# Nanobody mutations against a Paraflavitalea carboxypeptidase-like regulatory domain

The nanobody covered a patch of strands and adjoining loops on a carboxypeptidase-like regulatory domain-containing protein from Paraflavitalea. This surface mixed exposed aliphatic side chains with small polar and acidic ones. All structures were modeled, and the effects on binding were estimated from them without experimental testing.

Target sequence: MIRKHALLLLMTVGILQLSWKAVTREERNSTTQQRRSQRTITGTILAAGESTPIEGVSVAVKGTKTVSGTQADGIYYIPVTEKDSILVFSHCDFDTLEVKLTAASEYNISLSRKKNQ

Starting nanobody: QVQLQESGGGSVQAGGSLRLSCVASGSISSIFLTDWYRQAPGKQRELVAGIFRSGTTNYGDFVKGRFTISRDNAKNTVYLQMDSLKPEDTAVYYCAARALLGPSKTEEYWGHGTQVTVSS

Here is the predicted structure of the unmutated complex.
Amino acid sequence: MIRKHALLLLMTVGILQLSWKAVTREERNSTTQQRRSQRTITGTILAAGESTPIEGVSVAVKGTKTVSGTQADGIYYIPVTEKDSILVFSHCDFDTLEVKLTAASEYNISLSRKKNQ
Amino acid sequence: QVQLQESGGGSVQAGGSLRLSCVASGSISSIFLTDWYRQAPGKQRELVAGIFRSGTTNYGDFVKGRFTISRDNAKNTVYLQMDSLKPEDTAVYYCAARALLGPSKTEEYWGHGTQVTVSS
Repeated sequence: MIRKHALLLLMTVGILQLSWKAVTREERNSTTQQRRSQRTITGTILAAGESTPIEGVSVAVKGTKTVSGTQADGIYYIPVTEKDSILVFSHCDFDTLEVKLTAASEYNISLSRKKNQ
Repeated sequence: QVQLQESGGGSVQAGGSLRLSCVASGSISSIFLTDWYRQAPGKQRELVAGIFRSGTTNYGDFVKGRFTISRDNAKNTVYLQMDSLKPEDTAVYYCAARALLGPSKTEEYWGHGTQVTVSS
């Protein structure tokens, strides 16, 4: 009687431990994949032909609502995921530029001033 | 602190070529942009060419493909290859570097300049 109950308890604990390990592994893998899918892009934006920093450049991830901007030094920081492929740089006085993302985390940009009429 | 030393200037006849070198030393790992500027007597300093740490380049409008900026990271040296030189290219050429020292903290360093003289 006691030997059968002890054997049943050991089997039940073993099954629960296996299920717990499987769930824990799946959770850990999902968390790891989510962490690896997000990174910060940085860079400096200068006026073409002048090498002067541009403040107030809008930096956007195309097809999303993710937006950042440049400070007075022309530097920006924008979070991206592995699904994100294009950054859009825009400013009212400069031509818009689209840049295709690669594995790099630093993208330095020269924007051309809009031509006057 | 960053120190920049230019070299390769001199005298050449119109149509000739020169290669300028800018060697950086000191705290060079923070440099994100190296530029060449020039200044002729009585004129304002103007951008000739710049190269980002990423390799992206930027040229002054007057260059029109005659000059090429490049970098050798092993030698911490930025080059300006100047071809098809004209008398109006006569100026002192300066190397400048911009370094990012912290969040929104940049510093700019300048070399002493090298004379380029183009005679007709």

Numbering runs sequentially along each chain and follows no antibody scheme. At the start, binder Phe32 and Leu33 in CDR1, Phe52 in CDR2 and Leu100 in CDR3 lay over the target's strands. Binder Asp35, Leu47, Asn58 and Arg98 gathered around the target loop from Ala48 to Ser51, while binder Arg53 formed a salt bridge with target Glu106. Each variant was made from the best design up to that point, called the parent, and all mutations were in the binder.

Variant 1. L100R replaced the CDR3 leucine that rested on target Ile75. The predicted effect was positive, and this variant became the parent. Arg100 lay against target Gly43, hydrogen-bonded to Thr44 and formed a salt bridge with Glu106. Its length and charge probably let it reach polar partners that leucine could not use.

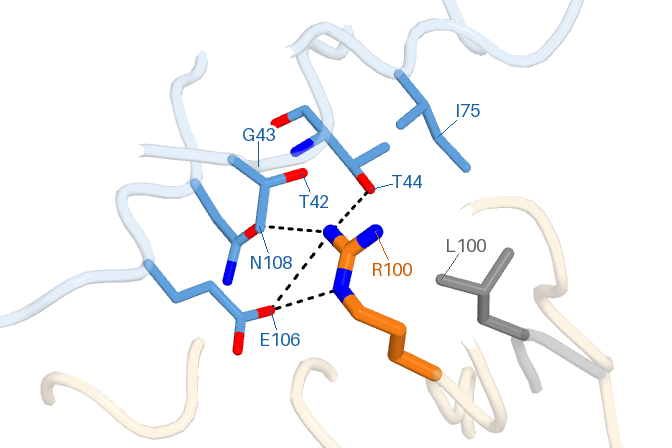
L100R near target Gly43, Thr44, Ile75 and Glu106, with the old side chain gray, the new one orange and target residues blue. Here and below, any dashes link polar atoms that lie close in one sampled model; the discussion ignores those that don't recur across predictions.

Variant 2. F32L exchanged the ring lying on target Thr44 for a smaller aliphatic side chain. Predicted binding was essentially unchanged, and the parent was kept. Leu32 only grazed target Thr44 and Ile75. Binder Arg100 traded its bonds to target Thr44 and Glu106 for a hydrogen bond to Tyr77, while binder Phe52 reached target Thr44 and binder Ser54 bonded to target Asn108. These gains and losses may have balanced.

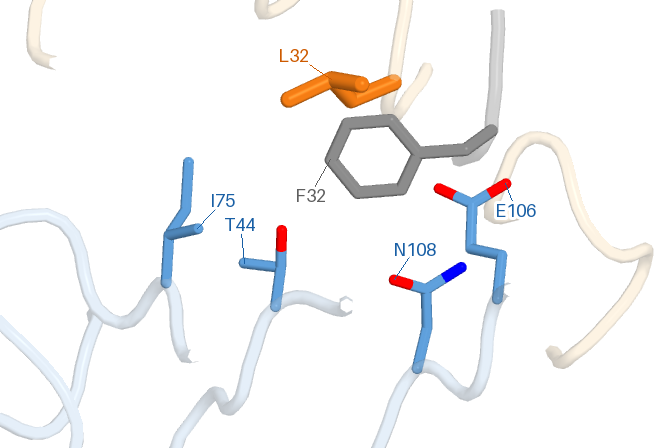
F32L beside target Thr44 and Ile75.

Variant 3. F32Q/N58Q changed the phenylalanine on target Thr44 and the CDR2 asparagine that touched target Ala48 and hydrogen-bonded to the Gly49 backbone. The variant scored far below the parent. It could not be placed reliably on the target, so its contacts were unknown. A polar residue at 32 or an overlong amide at 58 could each have been responsible.

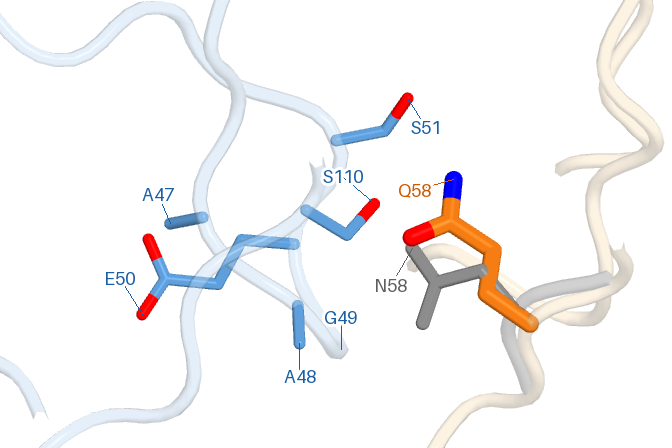
N58Q laid onto the parent's pose, near target Ala48, Gly49 and Glu50.

Variant 4. F32M/N58D put a flexible methionine in place of the ring on target Thr44, and an acid in place of the amide bonded to target Gly49. The pair was predicted to diminish binding greatly, and no dependable binding mode emerged. Aspartate lacks asparagine's side-chain hydrogen-bond donor and might have been repelled by target Glu50, although its effect was not separated from methionine's.

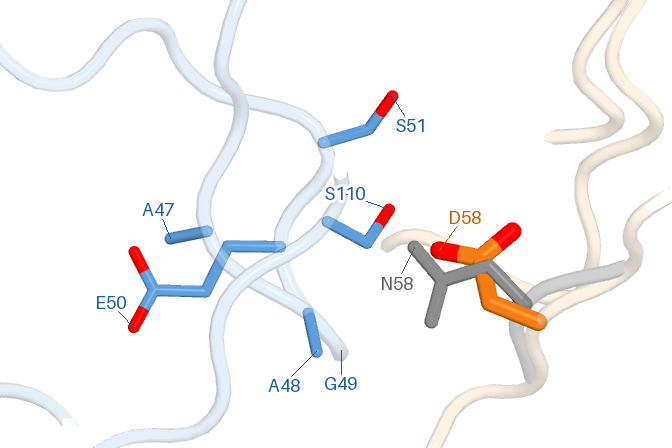
N58D laid onto the parent's pose, near target Gly49, Glu50 and Ser51.

Variant 5. F32Y/S54V added a hydroxyl to the ring on target Thr44 and replaced a CDR2 serine that had no steady contact. It scored far above the parent, and both mutations were carried forward. Tyr32 lay across target Thr44 and Ile75, and Val54 leaned on target Glu106. Binder Phe52 gained target Thr44, and binder Thr106 met target Asp73. Binder Asn58 left target Ala48 and moved its backbone bond from Gly49 to Glu50, while binder Leu47 lost target Gly49. Broader packing over the strands was a plausible cause, but neither mutation could be credited alone.

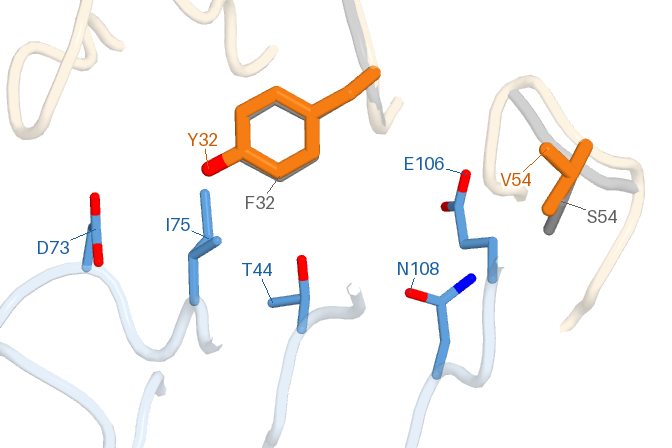
F32Y/S54V near target Thr44, Ile75 and Glu106, with the previous binder laid onto the new pose.

Variant 6. V54T/L101I altered the valine against target Glu106 and a CDR3 leucine with no lasting contact. The predicted effect was negative. Thr54 still touched target Glu106 and added a hydrogen bond to Asn108, while Ile101 found no steady partner. Binder Tyr32 lost target Ile75, binder Arg98 lost its packing against target Ser51, and binder Leu47 and Asn58 returned to target Gly49. The extra hydrogen bond apparently did not repay the lost packing.

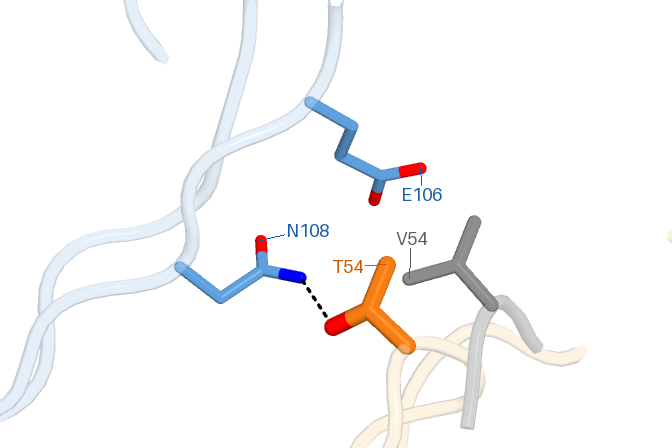
V54T beside target Glu106 and Asn108.

Variant 7. F52Q/V54R replaced the phenylalanine spanning target Thr44, Leu46 and Asn108, along with the valine on target Glu106. The variant fell far below the parent in predicted binding and had no well-defined placement. Any attraction between arginine and the target's glutamate seemed insufficient to make up for removing two nonpolar side chains.

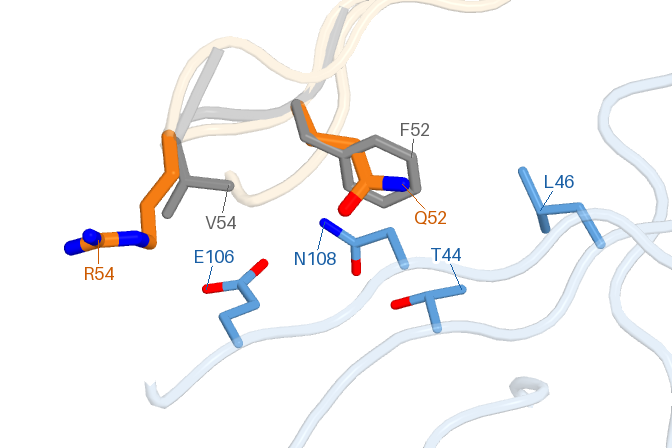
F52Q/V54R laid onto the parent's pose, with target Thr44, Leu46, Glu106 and Asn108.

Variant 8. L33F/R100F introduced rings at two positions that made only glancing contact in this parent: Leu33 with target Leu46 and Ser51, and Arg100 with target Ile75 and Tyr77. The predicted effect was strongly negative, and the modeled complex was uncertain. Crowding at 33 and loss of charge at 100 were both possible causes.

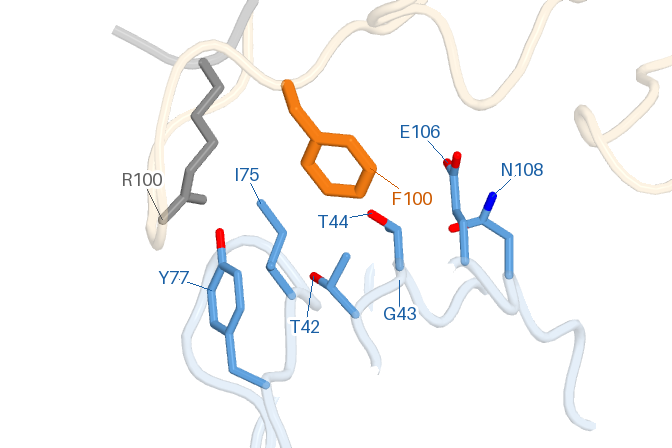
R100F near target Thr44, Ile75, Tyr77 and Glu106.

Variant 9. F52L/N58K changed the ring over target Thr44, Leu46 and Asn108 and the asparagine bonded to the target's Glu50 backbone. It scored far below the parent, with no trustworthy arrangement of the two proteins. Leucine may have covered the strands less fully, and lysine may have been too long to keep the backbone bond.

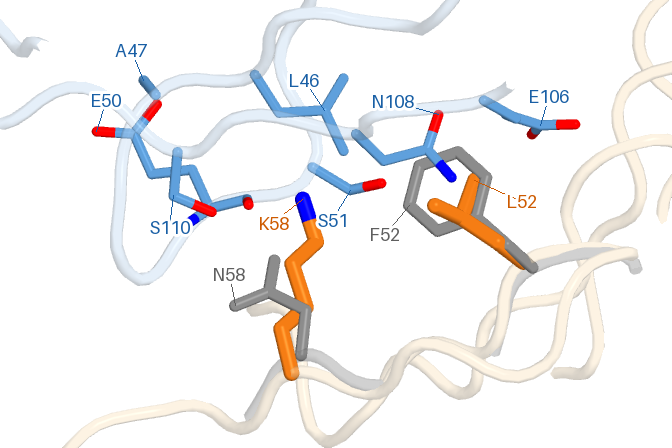
F52L/N58K laid onto the parent's pose, near target Leu46, Glu50 and Asn108.

Variant 10. L33I moved the branch point of a side chain that brushed target Leu46 and Ser51. This was predicted to diminish binding. Ile33 brushed the same residues, so the contacts did not explain the decline.

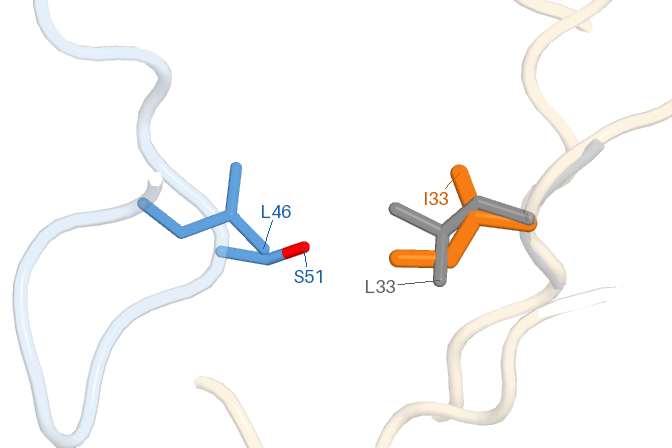
L33I beside target Leu46 and Ser51.

Variant 11. V54S/R100L restored two starting residues, removing the valine on target Glu106 and the arginine that skimmed target Ile75 and Tyr77. The predicted effect was large and negative, and the binder's position became uncertain. Tyr32 was the only remaining change from the start, which suggested that it needed Val54, Arg100 or both alongside it.

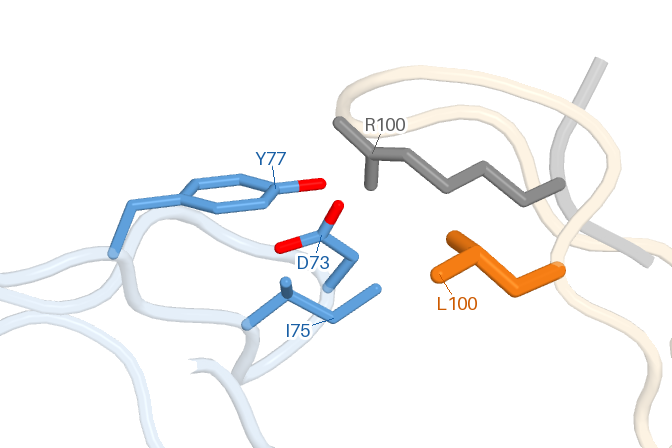
R100L near target Asp73, Ile75 and Tyr77.

Variant 12. Y32T/F52S substituted small hydroxyl residues for the tyrosine on target Thr44 and Ile75 and the phenylalanine on target Thr44, Leu46 and Asn108. The result scored far below the parent and gave no reliable complex. Removing both rings probably stripped away much of the packing against the strands.

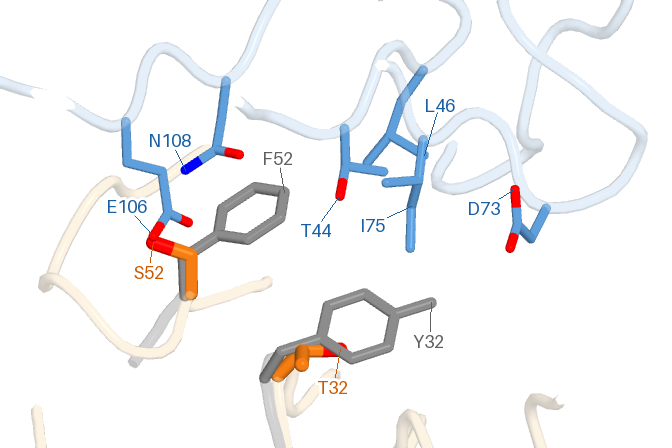
Y32T/F52S laid onto the parent's pose, with target Thr44, Leu46, Ile75 and Asn108.

Variant 13. Y32S/R98L replaced the tyrosine on target Thr44 and Ile75 and the CDR3 arginine that lay against target Ser51, hydrogen-bonding to its side chain and backbone. Binding was predicted to diminish sharply, and the model did not settle on an orientation. Serine is much smaller than tyrosine and leucine's side chain cannot hydrogen-bond, so both strand and loop contacts may have suffered.

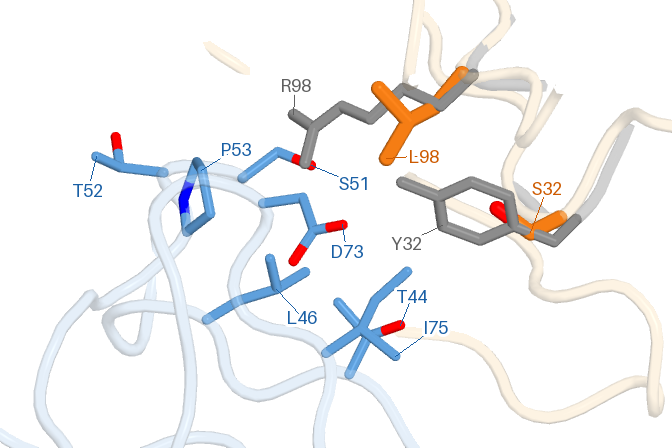
Y32S/R98L laid onto the parent's pose, near target Thr44, Ser51 and Ile75.

Variant 14. S104T added a methyl group to the CDR3 serine that hydrogen-bonded to target Gln71. It scored about level with the parent, which was retained. Thr104 made only faint contact with target Gln71, suggesting that the hydrogen bond contributed little.

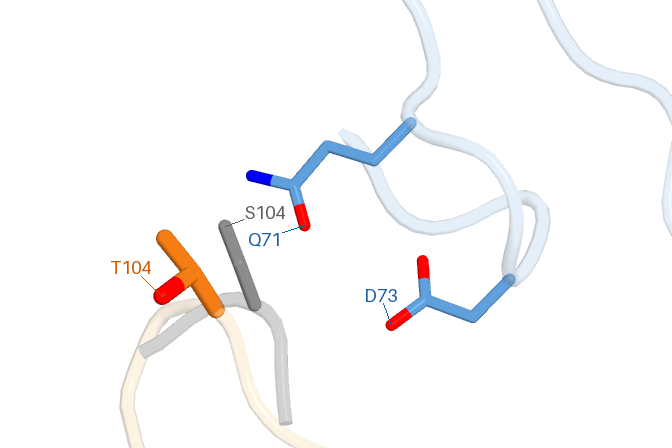
S104T beside target Gln71 and Asp73.

Variant 15. Y32I put a branched aliphatic residue in place of the ring covering target Thr44 and Ile75. The predicted effect was strongly negative. Ile32 lost target Thr44 and scarcely reached Ile75, and binder Arg98 no longer packed against target Ser51. Hydrophobicity alone seemed unable to replace the reach and flat face of tyrosine in this parent.

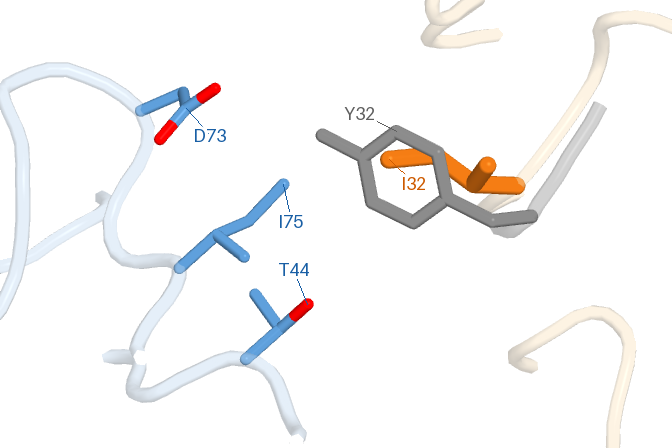
Y32I near target Thr44, Asp73 and Ile75.

Variant 16. R100S shortened and neutralized the arginine that lightly touched target Ile75 and Tyr77. This single mutation scored far below the parent and left no credible binding mode. Arginine's sparse contacts did not account for so large a loss, though longer-range attraction to the target's acidic residues may have mattered.

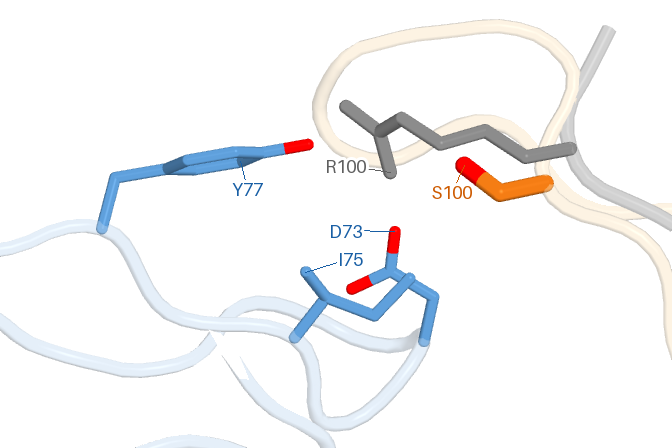
R100S near target Asp73, Ile75 and Tyr77.

Variant 17. R98I replaced the arginine holding the side chain and backbone of target Ser51. It was predicted to diminish binding greatly, and the binder could not be positioned with confidence. Isoleucine has no side-chain donors, so the likely cause was loss of the hydrogen bonds to this target loop.

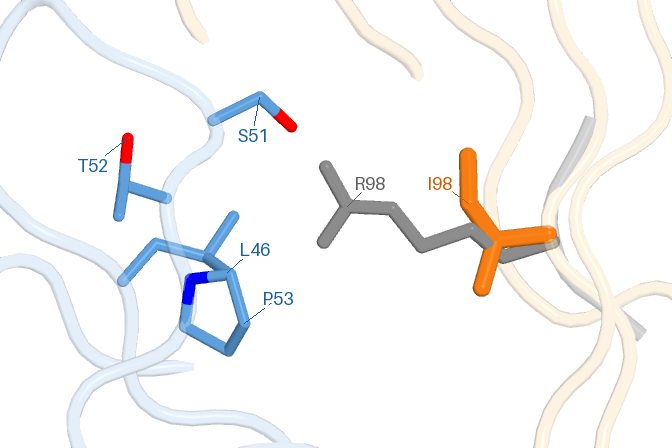
R98I laid onto the parent's pose, near target Leu46, Ser51 and Pro53.

Variant 18. T106D placed a carboxylate where the CDR3 threonine rested against target Asp73. The variant scored far below the parent, and its contacts could not be assigned. Repulsion between the two aspartates was a reasonable explanation.

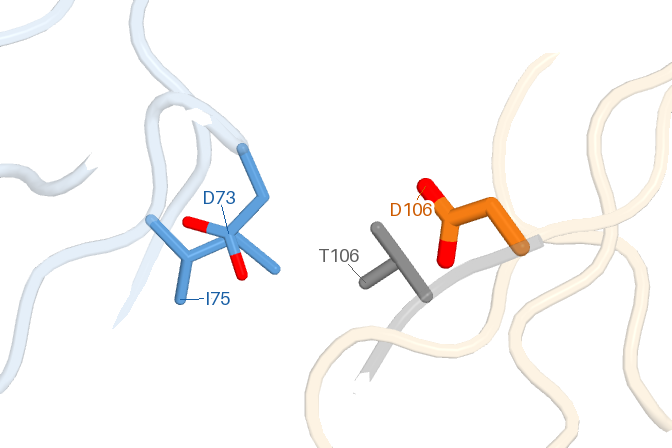
T106D beside target Asp73 and Ile75.

Variant 19. N58L/R100I put aliphatic residues in place of the asparagine bonded to the target's Glu50 backbone and the arginine at the edge of target Ile75 and Tyr77. The predicted effect was negative by a wide margin, with no convincing placement. The lost hydrogen bond, the lost charge or both could have been responsible.

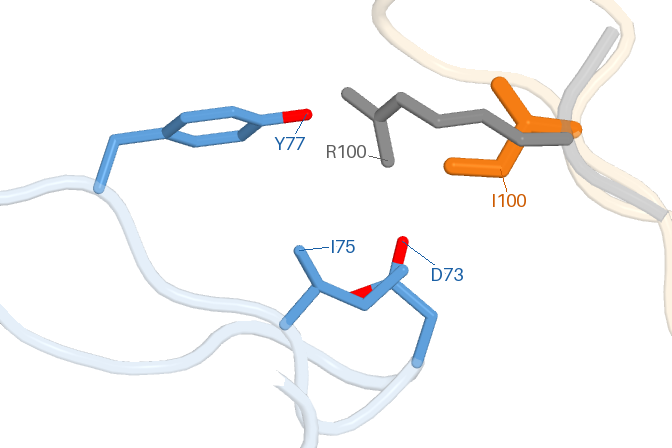
R100I laid onto the parent's pose, near target Asp73, Ile75 and Tyr77.

The best design overall was variant 5, which carried F32Y/S54V/L100R. It scored far above the starting nanobody in predicted binding, and its interface was modeled with moderate confidence.

Final nanobody: QVQLQESGGGSVQAGGSLRLSCVASGSISSIYLTDWYRQAPGKQRELVAGIFRVGTTNYGDFVKGRFTISRDNAKNTVYLQMDSLKPEDTAVYYCAARARLGPSKTEEYWGHGTQVTVSS

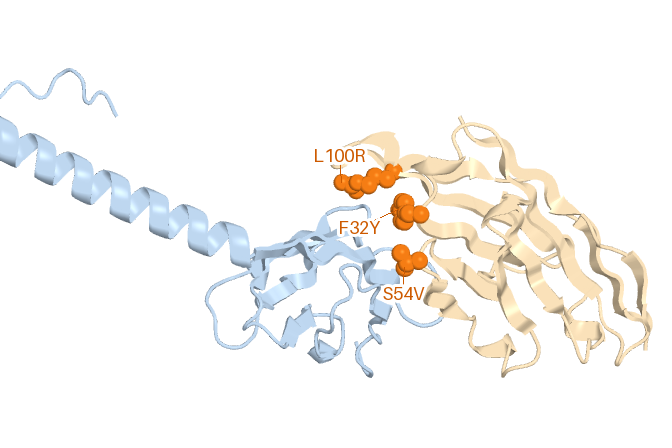
The whole final complex, with the target pale blue, the binder pale orange and the side chains that differ from the start as orange spheres.

Against this target, the predictions favored aromatic cover over the strands: binder Tyr32 on target Thr44 and Ile75, and binder Phe52 on target Thr44, Leu46 and Asn108. Beside them, a small nonpolar valine at binder position 54 suited target Glu106. The evidence at 52 and 54 was less direct, since neither was mutated alone.

At the target's Glu50 and Ser51 loop, the predictions favored hydrogen-bonding side chains, most clearly binder Arg98. Binder Asn58 also bonded there but was changed only in pairs, and binder Asp35 and framework Leu47 made contact but were never varied. Elsewhere in the binder, the models preferred arginine at 100 and leucine at 33 despite their light contacts, while 104 accepted serine or threonine. They argued against shrinking Tyr32, replacing Arg98 or Arg100 with uncharged residues, and placing an acid opposite target Asp73.